The surface this antibody Fv covers on a Micromonospora flavin reductase has two parts: an arginine-rich loop, and the end of a helix with the loop that follows it.

Target sequence: MPDLAPAGEPVTACGGRLGRPHLPMRPLWRCRACGAEWPCQPARLSLLVEYRDDRVALLVYLATLMNEAGDQLAQLTAQPRVDLTDRFLTWARPR

Starting Fv: VH: QVQLVQSGAEVKKPGSSVKVSCKASGGSFSNSNIHWVRQAPGQGLEWIGRILVYNGKTNYNQKFKGRATITADKSTSTAYMELSSLRSEDTAVYYCARLELTESDARLYWGQGTLVTVSS VL: QIQLTQSPSSLSASVGDRVTITCSASSSVYSTYWYQQKPGKAPKAWIYYENRRASGVPSRFSGSGSGTDYTLTISSLQPEDFATYYCQQLTTSSLTFGGGTKVEIK

Co-folded model of the target and the binder:
Amino acid sequence: MPDLAPAGEPVTACGGRLGRPHLPMRPLWRCRACGAEWPCQPARLSLLVEYRDDRVALLVYLATLMNEAGDQLAQLTAQPRVDLTDRFLTWARPR
Amino acid sequence: QVQLVQSGAEVKKPGSSVKVSCKASGGSFSNSNIHWVRQAPGQGLEWIGRILVYNGKTNYNQKFKGRATITADKSTSTAYMELSSLRSEDTAVYYCARLELTESDARLYWGQGTLVTVSS
Amino acid sequence: QIQLTQSPSSLSASVGDRVTITCSASSSVYSTYWYQQKPGKAPKAWIYYENRRASGVPSRFSGSGSGTDYTLTISSLQPEDFATYYCQQLTTSSLTFGGGTKVEIK
Repeated sequence: MPDLAPAGEPVTACGGRLGRPHLPMRPLWRCRACGAEWPCQPARLSLLVEYRDDRVALLVYLATLMNEAGDQLAQLTAQPRVDLTDRFLTWARPR
Repeated sequence: QVQLVQSGAEVKKPGSSVKVSCKASGGSFSNSNIHWVRQAPGQGLEWIGRILVYNGKTNYNQKFKGRATITADKSTSTAYMELSSLRSEDTAVYYCARLELTESDARLYWGQGTLVTVSS
Repeated sequence: QIQLTQSPSSLSASVGDRVTITCSASSSVYSTYWYQQKPGKAPKAWIYYENRRASGVPSRFSGSGSGTDYTLTISSLQPEDFATYYCQQLTTSSLTFGGGTKVEIK
């Protein structure tokens, strides 16, 4: 099995800088580094590179995170869970 | 935009109960995540609990479980916090605060506070 | 559960001083915030997670954090900065506050 790191430990794909990694901050699921909705674009790129030979593992990992985020965001917004498939999974599916 | 207006100050005797109201305006009350926080004189902020208005789910600080009851009335857009078996150490300003997700972060919008004084 | 240890509990400083307030959290995965509170008023959001200032907060205020250790820094203290500052972490269902740091102007 490839070494699976939490989504919050990406390596910068475009020539690294010392700085904050693109990790999700609970319970908002915003990126610690850039403040965008997590997974942000740099996080997505890093995950695709890391899992380039095991897309099933990436999708299982992201689905686990999507379920956690769905529950936490629903409680924060005080409304029923919304579909997060496009946010967490769609960009990671094989062509 | 969201405004929270609380009921007025109260003076209570030990052993009695107090019910503080928090009327919301602006935004959808059904989508309110409302927290209650108190602050004793010269002391820090202490979380009491919260309610998700749309389904009535509550969570409490264990310190207050059994004494605090948080409710909401959708017809009047008002949340309530009731604290029973009052003691002198319950003297505090009680705040309601609505947690709201903005584009970039979660923000608390606070009511003006309600002073509850517990004395003989 | 989550614990926030804030220090110092109070400090006195002169106008123009650099002031640093620290907050040690038991968890590193939750968002951390800073609030300013003046006497008789509800707390105001001051620094959102990481180092994002709320609207209207002067640039002399900055936040930083690493792992579980967070700081609020005032680079050049002004008279209007006299207040109590709280760190706070948000969980799914609850709020946790630090004990507060009262900043007094000499």

Numbering is sequential along each chain, not by an antibody scheme. At the start, the light chain lies mainly against the target loop around Arg26 to Cys34, and the heavy chain mainly against target Gln75 to Pro80. All structures and effects described here come from computational prediction, not measurement. Each design is made from, and compared with, the best so far, called the template.

Is a design with heavy-chain Glu103 to Asp, heavy-chain Ser104 to Tyr and light-chain Glu50 to Thr predicted to gain or lose affinity?

Result: It loses a great deal of predicted affinity. In the template, the heavy-chain Glu103 backbone hydrogen-bonds to target Arg30, which heavy-chain Ser104 grazes, and light-chain Glu50 forms salt bridges with target Arg20 and Arg32. The variant cannot be placed reliably, and no single mutation can be blamed.

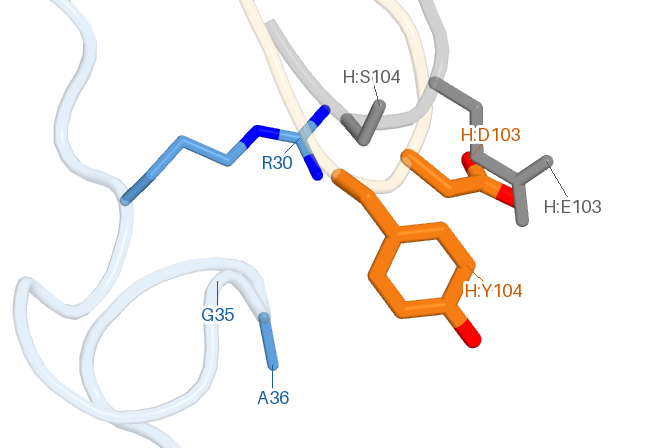
Heavy-chain Glu103 to Asp and Ser104 to Tyr, with old side chains gray, new ones orange, and target Arg30, Gly35 and Ala36 blue. Throughout, dashed lines are the polar contacts of just the one model drawn; only those that persist from model to model count as bonds in the text.

Does heavy-chain Leu52 to Tyr improve predicted recognition of the target?

Result: No, predicted recognition worsens sharply. This CDR-H2 leucine rests against target Gln75 and Ala78. With tyrosine, no dependable binding mode emerges, perhaps because the ring is too large for the space.

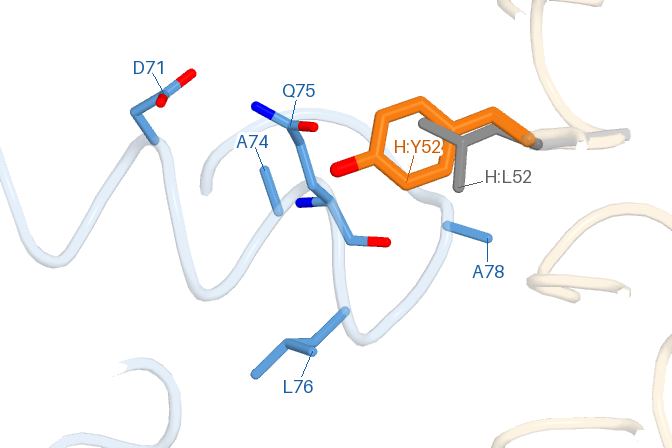
Heavy-chain Leu52 to Tyr, laid onto the template's pose beside target Gln75 and Ala78.

With heavy-chain Asn31 to His, heavy-chain Arg50 to Leu and light-chain Tyr33 to Trp, is the design expected to bind more tightly than the template?

Result: No, it is expected to bind far less tightly. The template has hydrogen bonds from heavy-chain Asn31 to the target Ala78 backbone and from heavy-chain Arg50 to target Gln75, while light-chain Tyr33 brushes target Leu28. Leucine cannot replace arginine's hydrogen bond, but the new pose is uncertain and the mutations' effects cannot be separated.

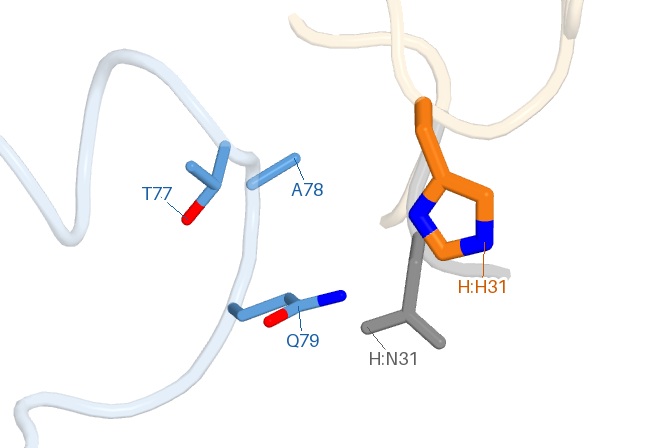
Heavy-chain Asn31 to His, near target Thr77, Ala78 and Gln79.

Does the light-chain Arg52 to Tyr design gain or lose computed affinity?

Result: Neither; computed affinity is roughly conserved. The arginine's hydrogen bond to the target Cys34 backbone gives way to tyrosine packing against target Leu4, Ala5 and Pro6. Light-chain Tyr49 leaves target Leu28 and gains hydrogen bonds to the backbone of target Arg30 and Cys31. The exchanges appear to balance, and the template stays.

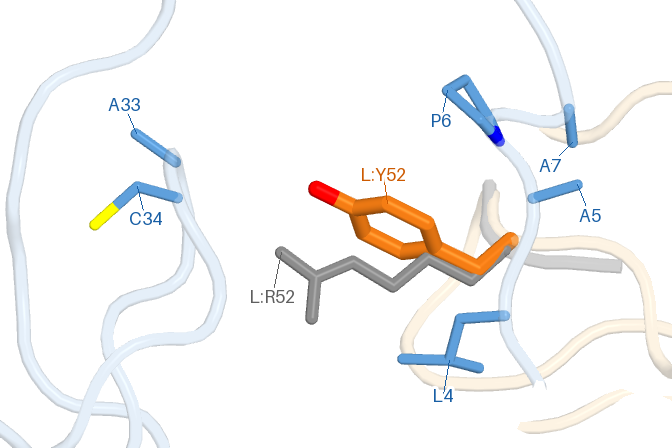
Light-chain Arg52 to Tyr, with the old binder laid onto the new pose near target Leu4, Ala5, Pro6 and Cys34.

Do heavy-chain Ser30 to Ala, Arg50 to Gly and Ala106 to Gly together confer better modelled recognition?

Result: No, modelled recognition is much worse. The original residues respectively skim target Ala78, hydrogen-bond to target Gln75 and lie against target Leu28. Glycines remove side-chain contacts and loosen the backbone, which may explain why no clear pose is found, though each mutation's share is unknown.

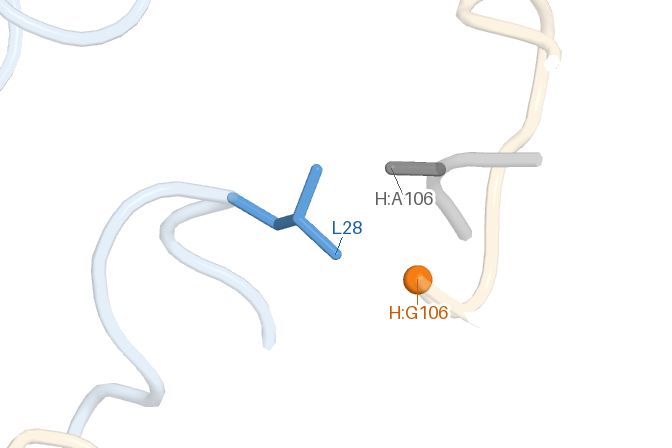
Heavy-chain Ala106 to Gly, beside target Leu28.

Is a design carrying heavy-chain Tyr54 to Arg, heavy-chain Leu101 to Phe and light-chain Ser31 to Asn predicted to bind more tightly?

Result: No, predicted binding is far weaker. In the template, heavy-chain Tyr54 covers target Ala78 to Pro80, heavy-chain Leu101 nestles among target Leu28, Leu76 and Thr77, and light-chain Ser31 hydrogen-bonds to the target Arg26 backbone. Charge and shape change together, and without a trustworthy pose the cause remains open.

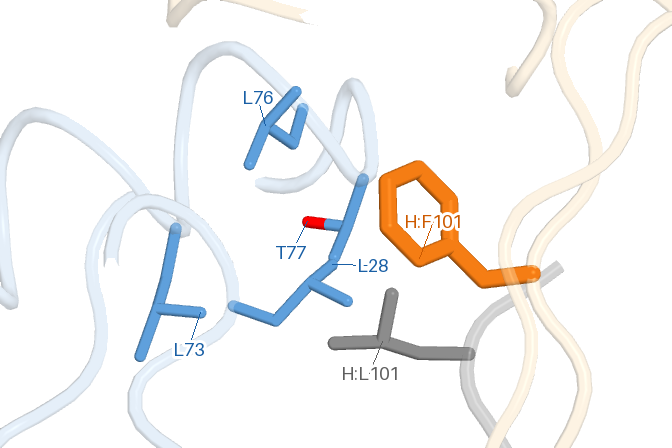
Heavy-chain Leu101 to Phe, among target Leu28, Leu73, Leu76 and Thr77.

Does light-chain Glu50 to Leu bring a gain or a loss in predicted affinity?

Result: The design gains predicted affinity and becomes the template. This CDR-L2 position gives up its salt bridges with target Arg20 and Arg32 but still lies against the latter. Elsewhere, heavy-chain Tyr54 gains a hydrogen bond to the target Gln79 backbone, and light-chain Ser31 meets target Met25. Salt bridges must repay the cost of shedding water, so nonpolar packing along the arginine may be worth more here.

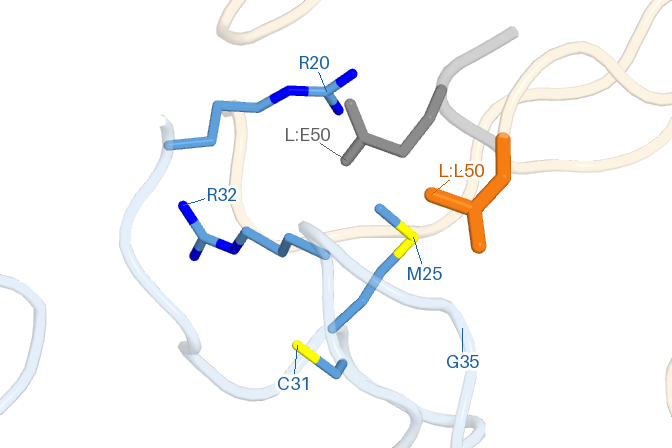
Light-chain Glu50 to Leu, near target Arg20, Met25 and Arg32.

Does light-chain Leu50 to Lys improve computed recognition?

Result: No, computed recognition worsens greatly. Leucine sits against target Arg32, whereas the lysine design has no reliable placement. Repulsion between the new positive charge and the target's arginines is a likely reason.

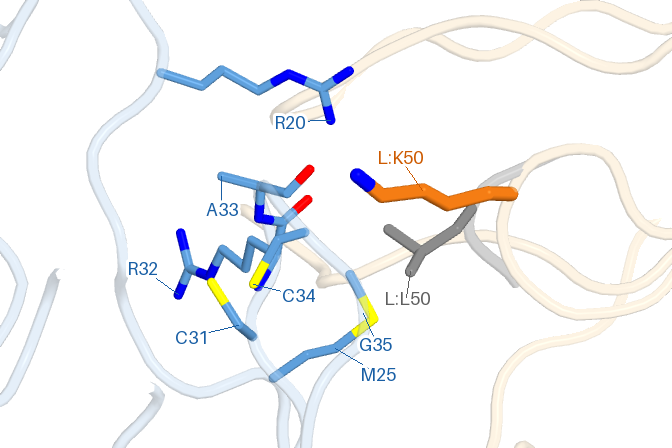
Light-chain Leu50 to Lys, laid onto the template's pose near target Arg20, Met25 and Arg32.

Is the heavy-chain Asn31 to Ile design expected to bind more tightly than the template?

Result: No, it is expected to bind much less tightly. Asparagine contacts target Gln79 in the current template, and isoleucine does too. However, the pose shifts, and light-chain Val29 and Ser31 lose their backbone-to-backbone hydrogen bonds with target Arg26. The branched, nonpolar side chain seems to disturb how the whole Fv sits.

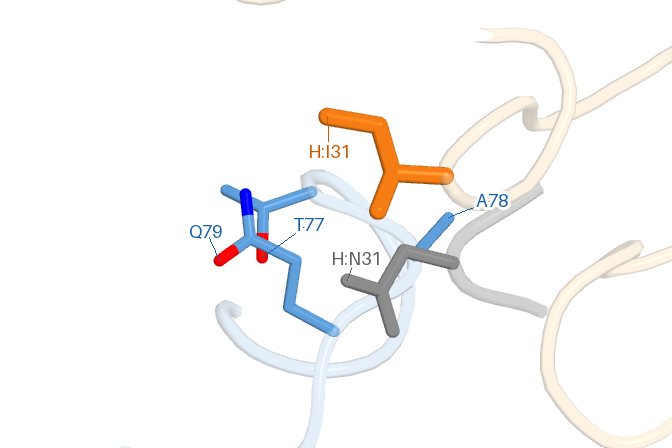
Heavy-chain Asn31 to Ile, beside target Thr77, Ala78 and Gln79.

Does the light-chain Leu50 to Trp design gain or lose modelled affinity?

Result: Neither; modelled affinity is about the same. Tryptophan leans on target Arg20 instead of Arg32, and the light-chain Gly65 backbone gains a hydrogen bond to target Arg20. Heavy-chain Asn31 trades contact with target Gln79 for a hydrogen bond to the target Ala78 backbone. A larger hydrophobic residue appears tolerated without benefit, so leucine stays.

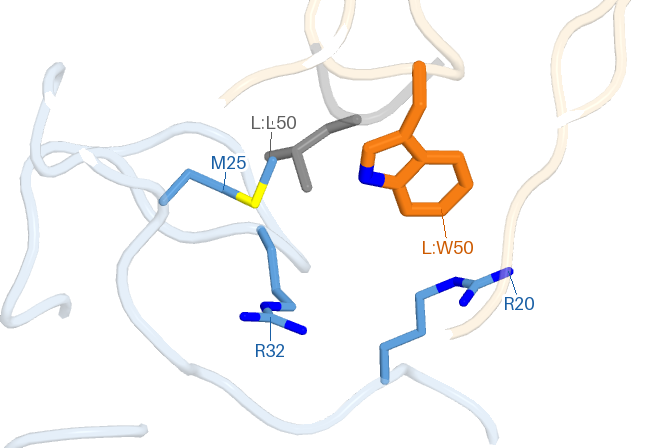
Light-chain Leu50 to Trp, with the old binder laid onto the new pose near target Arg20, Met25 and Arg32.

Does heavy-chain Ser32 to Thr confer better predicted recognition?

Result: No, predicted recognition falls steeply. The serine makes only glancing contact with target Ala78, yet threonine leaves the pose unresolved. So slight a contact does not explain the loss; the extra methyl might disturb CDR-H1.

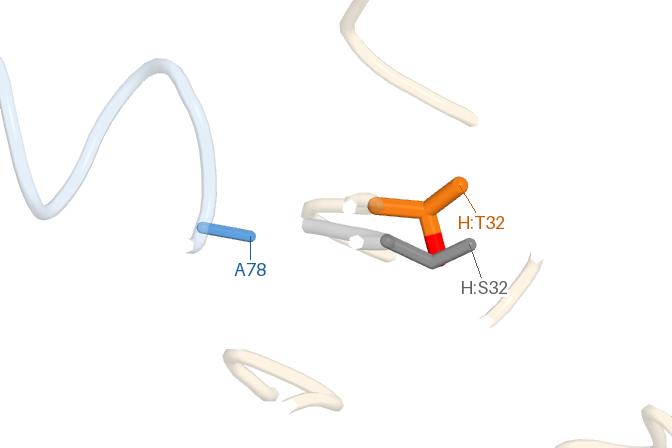
Heavy-chain Ser32 to Thr, laid onto the template's pose near target Ala78.

Is binding predicted to be tighter with heavy-chain Asn33 to Ile?

Result: No, it is predicted to be far weaker. The asparagine hydrogen-bonds to the target Gln75 backbone near the helix's end. Isoleucine's side chain cannot do this, which plausibly explains why no convincing complex emerges.

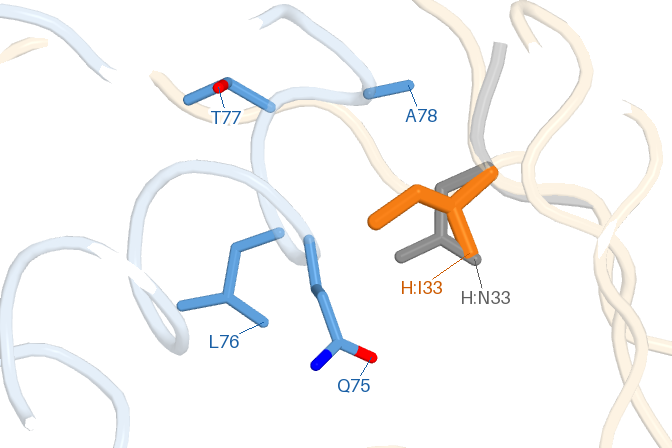
Heavy-chain Asn33 to Ile, laid onto the template's pose beside target Gln75 to Ala78.

Is heavy-chain Glu100 to Tyr expected to raise or lower affinity?

Result: Expected affinity rises, and the mutation joins light-chain Leu50 in the template. Neither residue at this CDR-H3 position contacts the target consistently. Heavy-chain Asn31 switches from touching target Gln79 to hydrogen-bonding with the target Ala78 backbone, but that also happens with light-chain Trp50, without a net gain. The benefit may be indirect, through loop shape or charge.

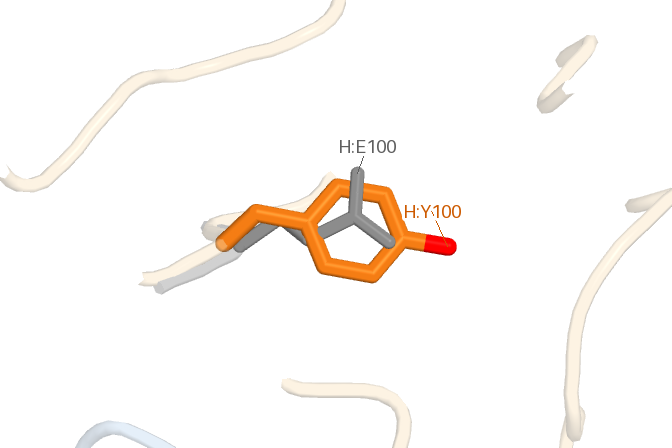
Heavy-chain Glu100 to Tyr, with no target residue close enough to be drawn.

Does heavy-chain Asp105 to Gly improve modelled recognition?

Result: No, modelled recognition is far worse. The aspartate has no lasting contact with the target, yet the glycine design cannot be positioned with confidence. Contacts offer no explanation, though added flexibility in CDR-H3 is a possibility.

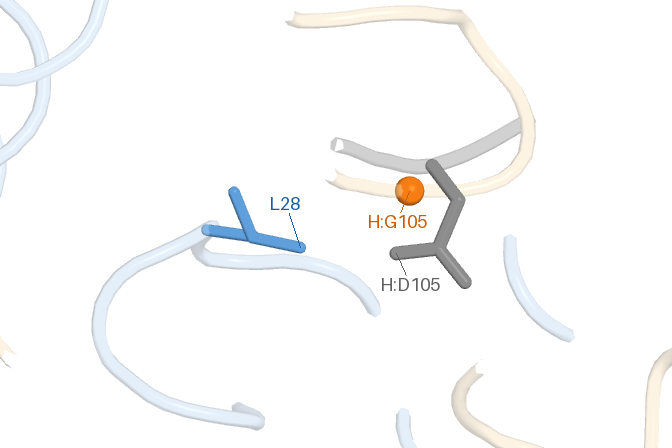
Heavy-chain Asp105 to Gly, near target Leu28.

Is a design combining heavy-chain Asp105 to Gly with light-chain Tyr30 to Asp and Ser93 to Thr predicted to bind more tightly than the template?

Result: Yes, it is predicted to bind more tightly, and all three mutations are kept. Where light-chain Tyr30 lies against target Arg26, aspartate hydrogen-bonds to that residue's backbone, contacts target Met25 and Arg32, and forms a salt bridge with the latter. Heavy-chain Gly105 grazes target Leu28, and light-chain Thr93, like the serine, brushes target Gln75. Heavy-chain Glu103 loses its backbone hydrogen bond to target Arg30. Since the glycine alone is strongly unfavorable, the light-chain pair apparently offsets or alters its effect. The aspartate is the likelier contributor, but no design isolates it.

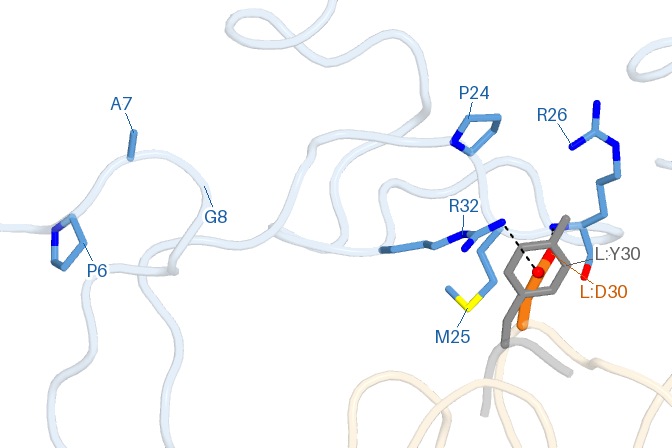
Light-chain Tyr30 to Asp, near target Met25, Arg26 and Arg32.

This design is the best overall, with far better predicted binding than the start. It carries heavy-chain Glu100 to Tyr and Asp105 to Gly, and light-chain Tyr30 to Asp, Glu50 to Leu and Ser93 to Thr.

Final Fv: VH: QVQLVQSGAEVKKPGSSVKVSCKASGGSFSNSNIHWVRQAPGQGLEWIGRILVYNGKTNYNQKFKGRATITADKSTSTAYMELSSLRSEDTAVYYCARLYLTESGARLYWGQGTLVTVSS VL: QIQLTQSPSSLSASVGDRVTITCSASSSVDSTYWYQQKPGKAPKAWIYYLNRRASGVPSRFSGSGSGTDYTLTISSLQPEDFATYYCQQLTTTSLTFGGGTKVEIK

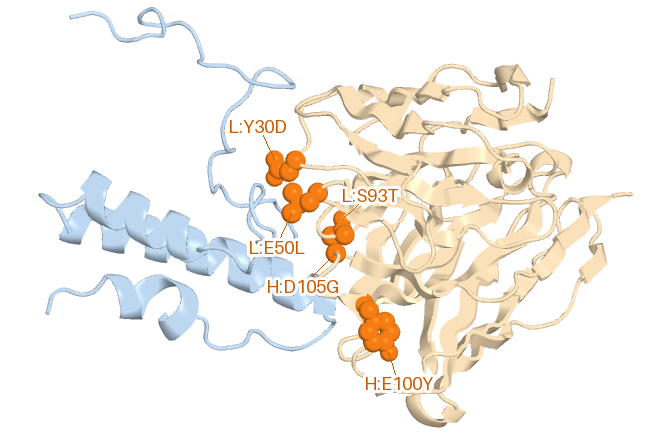
The whole final complex, with the target pale blue, the binder pale orange and side chains that differ from the start as orange spheres.

Along target Gln75 to Pro80, the predictions favor keeping the original heavy-chain contacts: polar Asn31, Asn33 and Arg50 for hydrogen bonds, and Leu52, Tyr54 and Leu101 for packing. The evidence is most direct for heavy-chain Asn31, Asn33 and Leu52, each mutated alone. Light-chain Leu90 bridges target Pro27 and Leu76, while light-chain Thr92 rests against target Gln72 and Gln75.

Around target Met25 and Arg32, they favor a hydrophobic side chain such as leucine at light-chain position 50, alongside packing from light-chain Ser31 and Tyr49. An acidic residue at light-chain position 30 appears to suit this basic loop, at least in the combination tried. Away from direct contact, tyrosine is favored over glutamate at heavy-chain position 100.

The predictions argue against positive charge at light-chain position 50. In the heavy chain, they disfavor beta-branched replacements at positions 31 to 33, a bulky ring at 52, and glycine at 105 without the accompanying light-chain mutations.